# Mutations of a minibinder against an AraC/XylS-type domain protein

The target was an HTH araC/xylS-type domain-containing protein from Streptomycetaceae.

Target sequence: MVYLQRAGGQSQFSAPLQGPPPRSPALRTVVDRVMANPAGNHSLGELAGHLHLSPRHLTRLFREELSTTPARYVESIRFDIAKALLDQGHTATQAAFLAGFPSYESLRRVFARELSISPAAYQRRFSILLN

Starting minibinder sequence: ERRSLAELFRELFSRKLESESPEERARFDEYFRGAEEYLRESGLEDRFRAILADPEGRRRLYDSLRSPAEFNSAVYRLLARR

The two are predicted to dock like this:
């Protein structure tokens, strides 16, 4: 979801990323692009082309600086965004769509892999505990 | 009785899907069903159907989509238009 930033006011909410920002300007650009449009096309070829880098070079930057692949990194940003959307009260279906996952089932698989719980269980456990 | 949004998406993109691998067709279909579910749950299904009833709306959606990963963004951009 893209929000217009109003004049003289505060920007719309963006889910914060966990951990330190990448040092490379190219990698920071990738983070900014995914955060601004989580549902956009962030395939390796698309990102590399936009940055005027080869796919091999971009993959190497991710490996060296972030110890991950471009695809896994994009997924991690989308996962963080989905968690923030659940915290704001969106349904799991809404969180999946807005974060750029193709479906609820895609989001559910990431939650199962990363946290061993469903998006709904995550929402119940952490939303209740934080209030 | 009316055709689902996912069926309308498949019909709209049928020509593009013809040239895609079975794996890519399955990815498109996952995004089509995911968008349908989102629109239904959010109360936006009828609004989006109205957008697609206009040939310009169909053409914009068709022209904006180059890969499955772009579908959510393409749907959202059409909803944001006035």
């Amino acid at each position: 979801m893209v929000y217009l930033q109003r004049a003289g006011g505060q920007s719309q909410f963006s889910a914060p990323l966990q951990g330190p920002p990448p040092r490379s300007p190219a990698l920071r650009t990738v983070v900014d692009r995914v955060m601004a449009n989580p549902a956009g096309n962030h395939s390796l070829g698309e990102l590399a082309g936009h940055l005027h880098l080869s796919p091999r070079h971009l993959t190497r930057l991710f490996r060296e600086e972030l110890s991950t692949t471009p695809a896994r990194y994009v997924e991690s940003i989308r996962f963080d965004i989905a968690k923030a959307l659940l915290d704001q009260g969106h349904t799991a279906t809404q969180a999946a769509f807005l974060a750029g996952f193709p479906s609820y089932e895609s989001l559910r698989r990431v939650f199962a892999r990363e946290l061993s719980i469903s998006p709904a269980a995550y929402q119940r456990r952490f939303s209740i505990l934080l209030n | 009785e009316r055709r689902s949004l996912a069926e309308l998406f498949r019909e709209l993109f049928s020509r593009k899907l013809e040239s895609e691998s079975p794996e890519e067709r399955a990815r498109f279909d996952e995004y089509f069903r995911g968008a349908e579910e989102y629109l239904r749950e959010s109360g936006l299904e009828d609004r989006f159907r109205a957008i697609l009833a206009d040939p310009e709306g169909r053409r914009r959606l068709y022209d904006s989509l180059r890969s499955p990963a772009e579908f959510n963004s393409a749907v959202y951009r059409l909803l944001a238009r006035r």

All structures and binding outcomes described here were predicted by computation, and none came from an assay.

## E70Y

Here E70Y sharply lowered predicted binding relative to the starting design, which served as the first reference. Glu70, in binder helix 5, had rested against Asn41 in a target loop. The variant could not be placed reliably on the target, so a poor fit of the bulky ring was only a guess. The mutation was dropped.

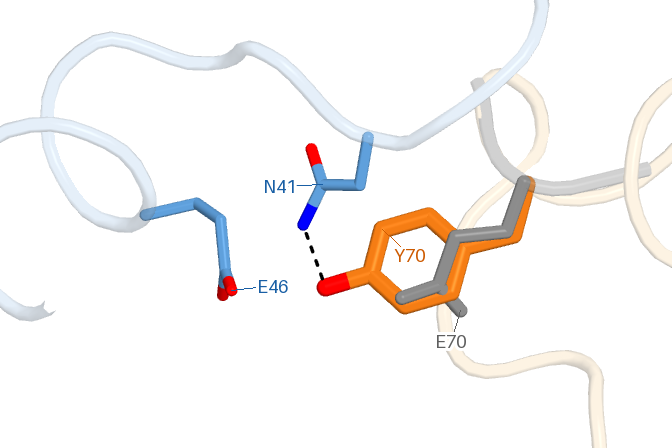
E70Y near target Asn41 and Glu46, with the old side chain in gray, the new one in orange and target residues in blue. Only one of the repeated predictions is pictured each time, with dashes for its possible hydrogen bonds; a bond that most other predictions lack is treated as absent in the text.

## Y31F

The predicted outcome of Y31F was a less stable complex. Tyr31, in binder helix 2, had lain against target Pro102, and phenylalanine offered the same ring without its hydroxyl. A polar tip may have mattered, but the variant's pose was too uncertain to show why. The reference stood.

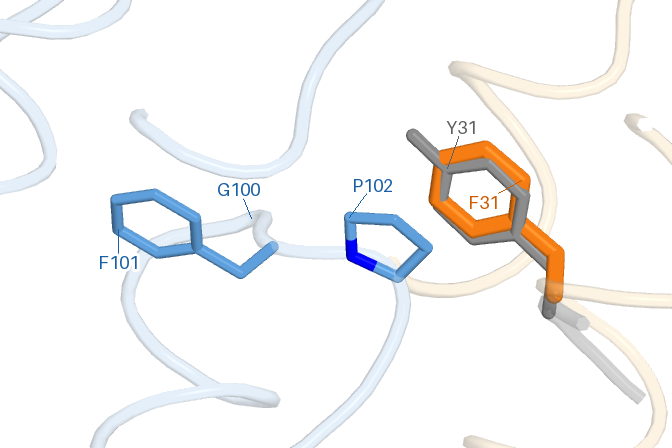
Y31F beside target Gly100, Phe101 and Pro102.

## S73G + Y76L

With S73G + Y76L engineered into the binder, the target was predicted to find it a much tighter partner. In binder helix 5, Ser73 had touched target Ala39, whereas Gly73 formed a backbone-to-backbone hydrogen bond with it. Tyr76 had met target Leu98, and Leu76 reached both Leu98 and Phe97.

Removing the serine side chain plausibly let the backbones approach, while leucine suited the neighboring hydrophobic patch. Neither mutation was tested alone, so the credit belonged to the pair. Although binder Glu70 now sat near the like charge of target Glu46, this variant became the reference.

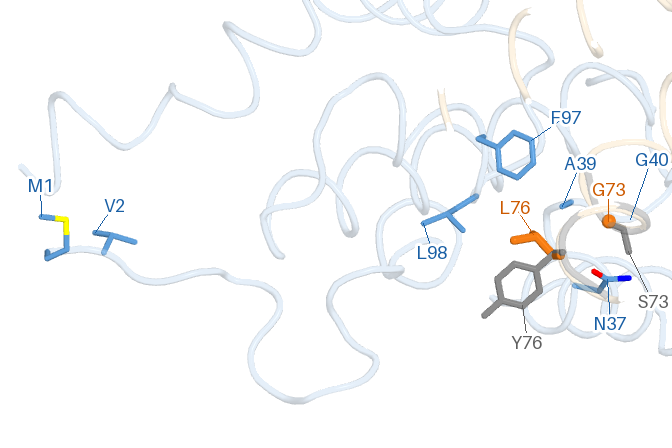
S73G + Y76L with target residues including Ala39, Gly40, Phe97 and Leu98.

## Y38A

In predicted binding, the Y38A variant was severely impaired. Tyr38, in binder helix 2, had spanned Gln94, Phe97 and Leu98 on a target helix, while alanine reached only Phe97. A methyl group probably left too much of this largely nonpolar surface uncovered, and Tyr38 was retained.

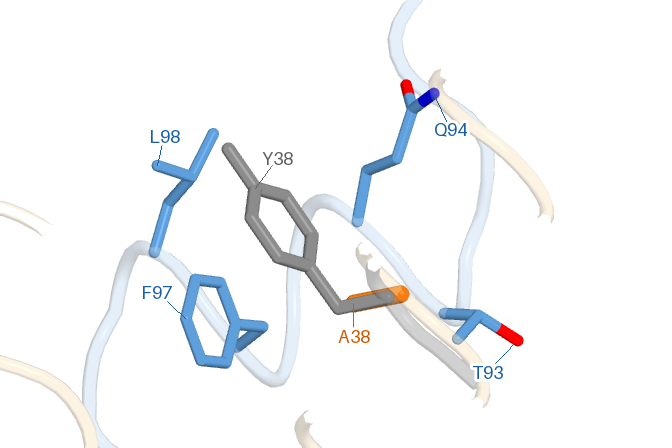
Y38A facing target Thr93, Gln94, Phe97 and Leu98.

## Y38F + L65V

Here Y38F + L65V kept predicted binding about steady. Binder Phe38 covered target Gln94, Phe97 and Leu98 as tyrosine had, suggesting that the ring mattered more than the hydroxyl. Position 65, in a binder loop, made no lasting target contact as leucine or valine. The hydrogen bond from binder Gly73 to target Ala39 disappeared without an evident net cost. Neither mutation was carried forward.

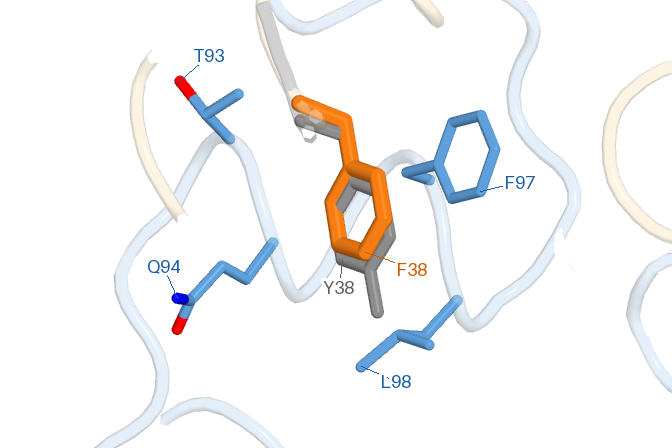
Y38F, from the Y38F + L65V variant, against target Thr93, Gln94, Phe97 and Leu98.

## E70T

E70T was predicted to destabilize the complex greatly. In the reference, binder Glu70 both touched and hydrogen-bonded to target Asn41. Threonine kept the contact but lost the bond, along with the like-charge pairing with target Glu46. Its branched side chain is poorly suited to helices and may have disturbed helix 5, though the contacts did not establish this. The reference was unchanged.

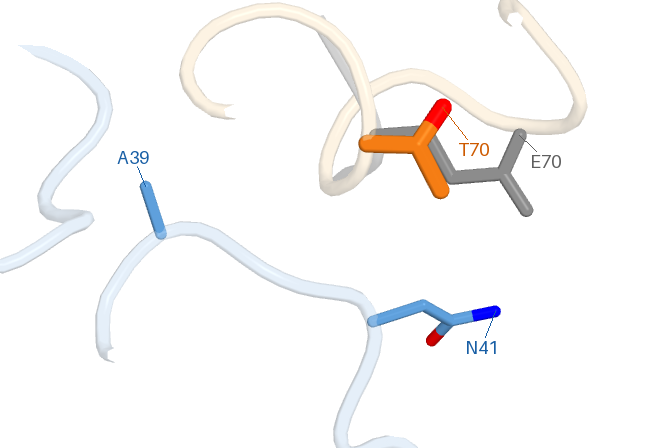
E70T near target Ala39 and Asn41.

## E70Q

Given E70Q, the binder was expected to be a looser partner for the target. Glutamine preserved the shape of glutamate without its charge and still touched target Asn41, but no longer hydrogen-bonded to it. A salt bridge between binder Arg66 and target Glu46 was also lost. Removing the apparent repulsion from Glu46 thus brought no net benefit, and Glu70 stayed.

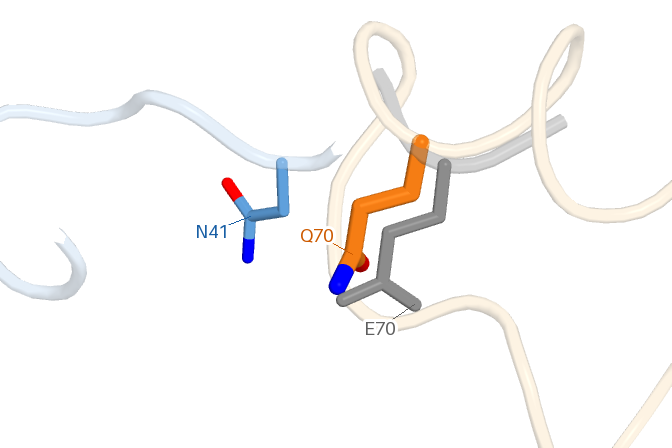
E70Q beside target Asn41.

## Y38F + E41D

Modelled binding of the Y38F + E41D variant was essentially unchanged. Binder Phe38 again preserved the tyrosine's contacts. In binder helix 2, Glu41 had hydrogen-bonded to target Thr91 and Thr93 while resting on Thr93. The shorter Asp41 touched both but bonded only to Thr91. Binder Glu30 also gained a salt bridge to target Arg109, which may have offset that loss. The reference was kept.

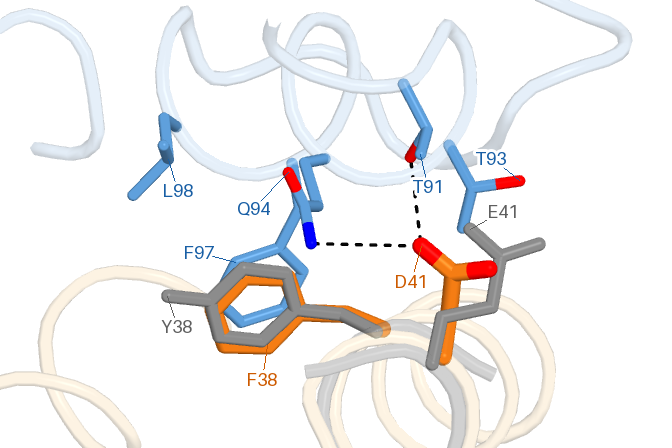
Y38F + E41D with target Thr91, Thr93, Gln94, Phe97 and Leu98.

## N72M + L76I

Here N72M + L76I lowered predicted binding steeply, and no dependable pose emerged. Asn72, in binder helix 5, had touched target Phe97 and hydrogen-bonded to the backbone of Phe97 and Phe101. Methionine had no amide to supply those bonds. Isoleucine also moved the branch point of binder Leu76, which had fitted against target Phe97 and Leu98. Either mutation could have been responsible, and both were discarded.

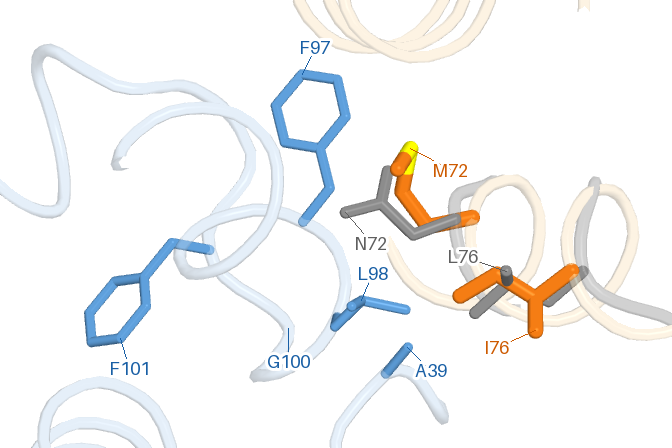
N72M + L76I near target Ala39, Phe97, Leu98, Gly100 and Phe101.

## A69R + N72D

The computed outcome of A69R + N72D was a far less stable complex, again without a trustworthy pose. Ala69, in binder helix 5, had only grazed target Ala39, Gly40 and Asn41, and arginine may have crowded that loop. Aspartate matched binder Asn72 in size but could not donate hydrogen bonds to backbone carbonyls. Both variants at position 72 therefore hinted that the amide mattered, although neither isolated it. The reference remained in place.

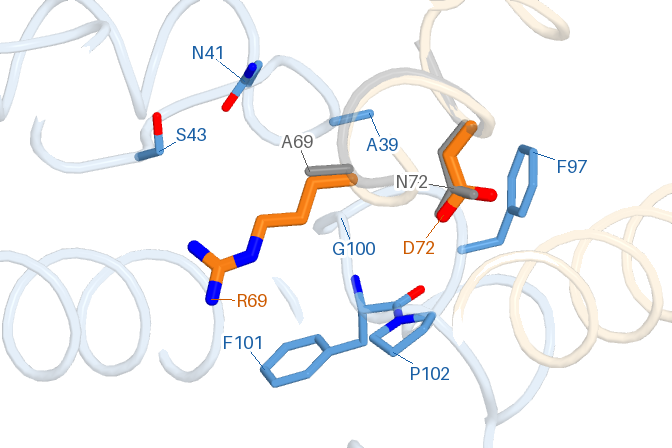
A69R + N72D laid onto the reference pose, near target residues including Ala39, Asn41, Phe97 and Phe101.

## E70A

With E70A in the binder, the target was predicted to find it much the same partner. Alanine still touched target Asn41, without the hydrogen bond or the charge near target Glu46. That bond was apparently dispensable, so its loss alone could not explain the threonine and glutamine results. A small, helix-friendly residue seemed acceptable, but the contacts did not account for the whole series. Glu70 was retained.

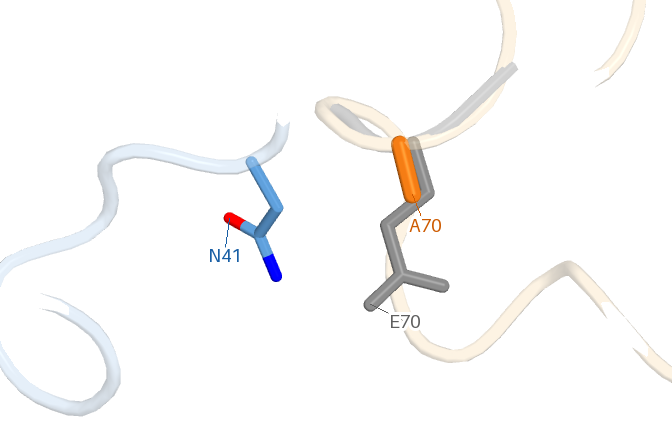
E70A beside target Asn41.

## V75M

The V75M variant was heavily impaired in predicted binding. Position 75, in binder helix 5, contacted target Phe97 as either valine or methionine, so the contacts offered no explanation. The longer side chain may have fitted badly among the binder residues gathered around that ring. It was not adopted.

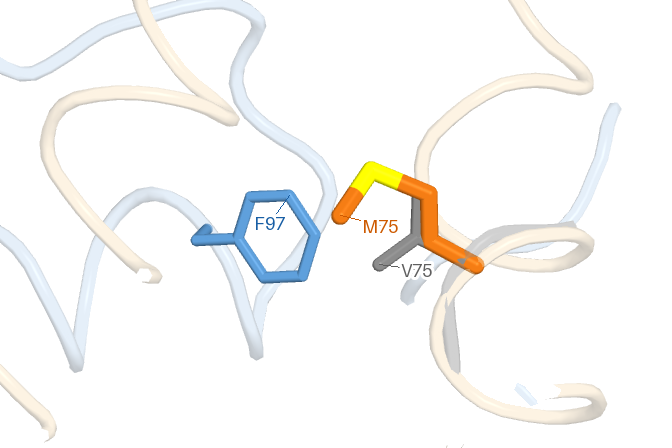
V75M against target Phe97.

## Y31K

Here Y31K lowered predicted binding. Lysine lay on target Pro102 as tyrosine had, but added no hydrogen bond in exchange for the flat ring. Elsewhere, binder Glu41 gained contact with target Thr91, and binder Arg66 lost its salt bridge to target Glu46. Positive charge alone seemed insufficient at position 31, and the reference stood.

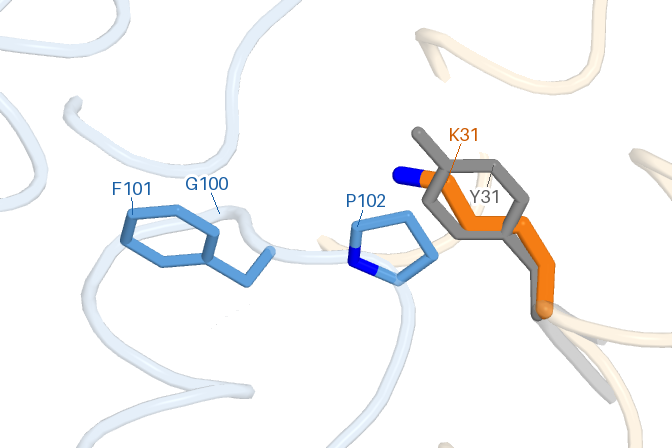
Y31K beside target Gly100, Phe101 and Pro102.

## Y31R

Y31R was predicted to stabilize the complex. Binder Arg31 kept the tyrosine's contact with target Pro102 and added a hydrogen bond to the backbone of target Gly100. Arginine ends in a group that is both flat and able to donate hydrogen bonds. That combination, shared by tyrosine but not by phenylalanine or lysine, may have suited this loop, with arginine better placed to reach the backbone. This variant became the reference.

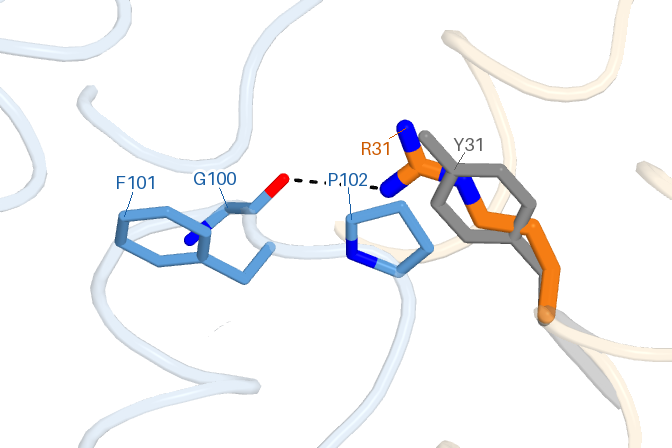
Y31R beside target Gly100, Phe101 and Pro102.

## E30L + R31S

Carrying E30L + R31S, the binder was expected to be a much looser partner. Glu30, in binder helix 2, had touched target Pro102 and Ser103 and hydrogen-bonded to Ser103. Leucine preserved only the packing. Binder Ser31 lost the bond to target Gly100 and scarcely reached Pro102. The pair probably loosened the hold on this loop, though their shares could not be separated. Neither was kept.

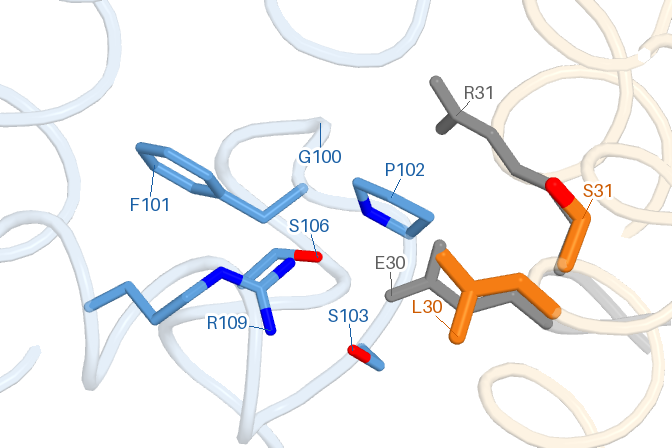
E30L + R31S near target Gly100, Phe101, Pro102, Ser103, Ser106 and Arg109.

## Y38F + R82Q

In computed binding, the Y38F + R82Q variant was about level with the reference. Binder Phe38 once more covered target Gln94, Phe97 and Leu98. Position 82, the binder's last residue, had no persistent target contact before or after. The result again suggested that the Tyr38 hydroxyl was optional, and neither mutation was carried forward.

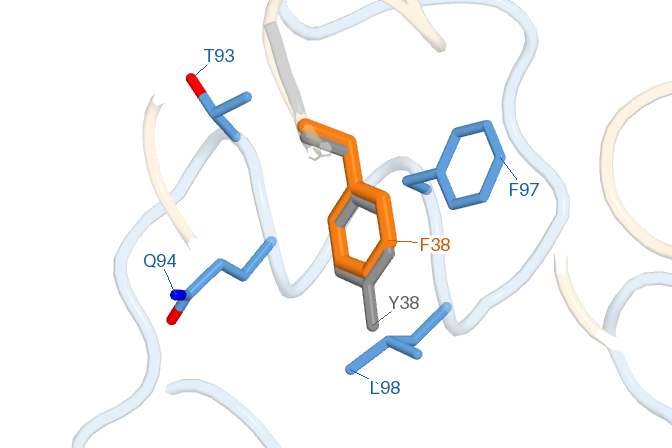
Y38F, from the Y38F + R82Q variant, against target Thr93, Gln94, Phe97 and Leu98.

## The resulting design

The best design carried Y31R + S73G + Y76L. Its interface was modelled with confidence, and it was predicted to bind far better than the starting design.

Final minibinder sequence: ERRSLAELFRELFSRKLESESPEERARFDERFRGAEEYLRESGLEDRFRAILADPEGRRRLYDSLRSPAEFNGAVLRLLARR

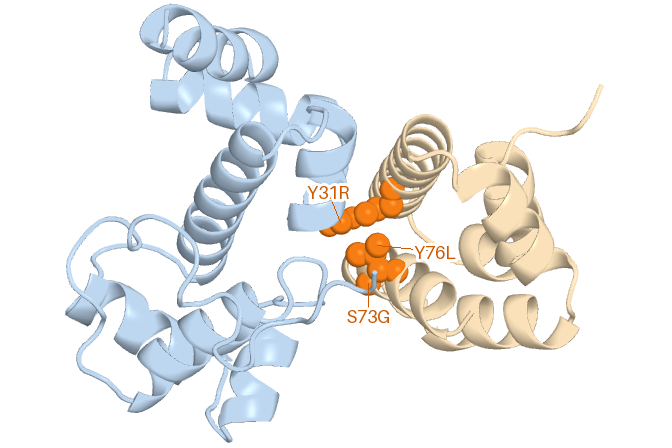
The whole final complex, with the target in pale blue, the binder in pale orange and side chains that differ from the start as orange spheres.

## What the predictions favored

The predictions favored close hydrophobic coverage of target Phe97 and Leu98. On the binder, this meant an aromatic ring at 38, compact Val75 and Leu76, with Ala35 also meeting Phe97. Leu76 was favored together with Gly73, whose backbone bonded to target Ala39.

Around that patch, they favored hydrogen bonds to the target's backbone, from binder Arg31 to Gly100 and, on less direct evidence, from Asn72 to Phe97 and Phe101. Binder Glu30 bonded to target Ser103, and an acid at 41 engaged target Thr91 and Thr93. Binder Ser42 bonded to target Gln94 but was never varied. Binder position 70, facing target Asn41, accepted glutamate or alanine.

The binder mutations they disfavored were alanine at 38, methionine at 75, phenylalanine or lysine at 31, and tyrosine, threonine or glutamine at 70. They also argued against the pairs that replaced Asn72, and against giving up Glu30 and Arg31 together.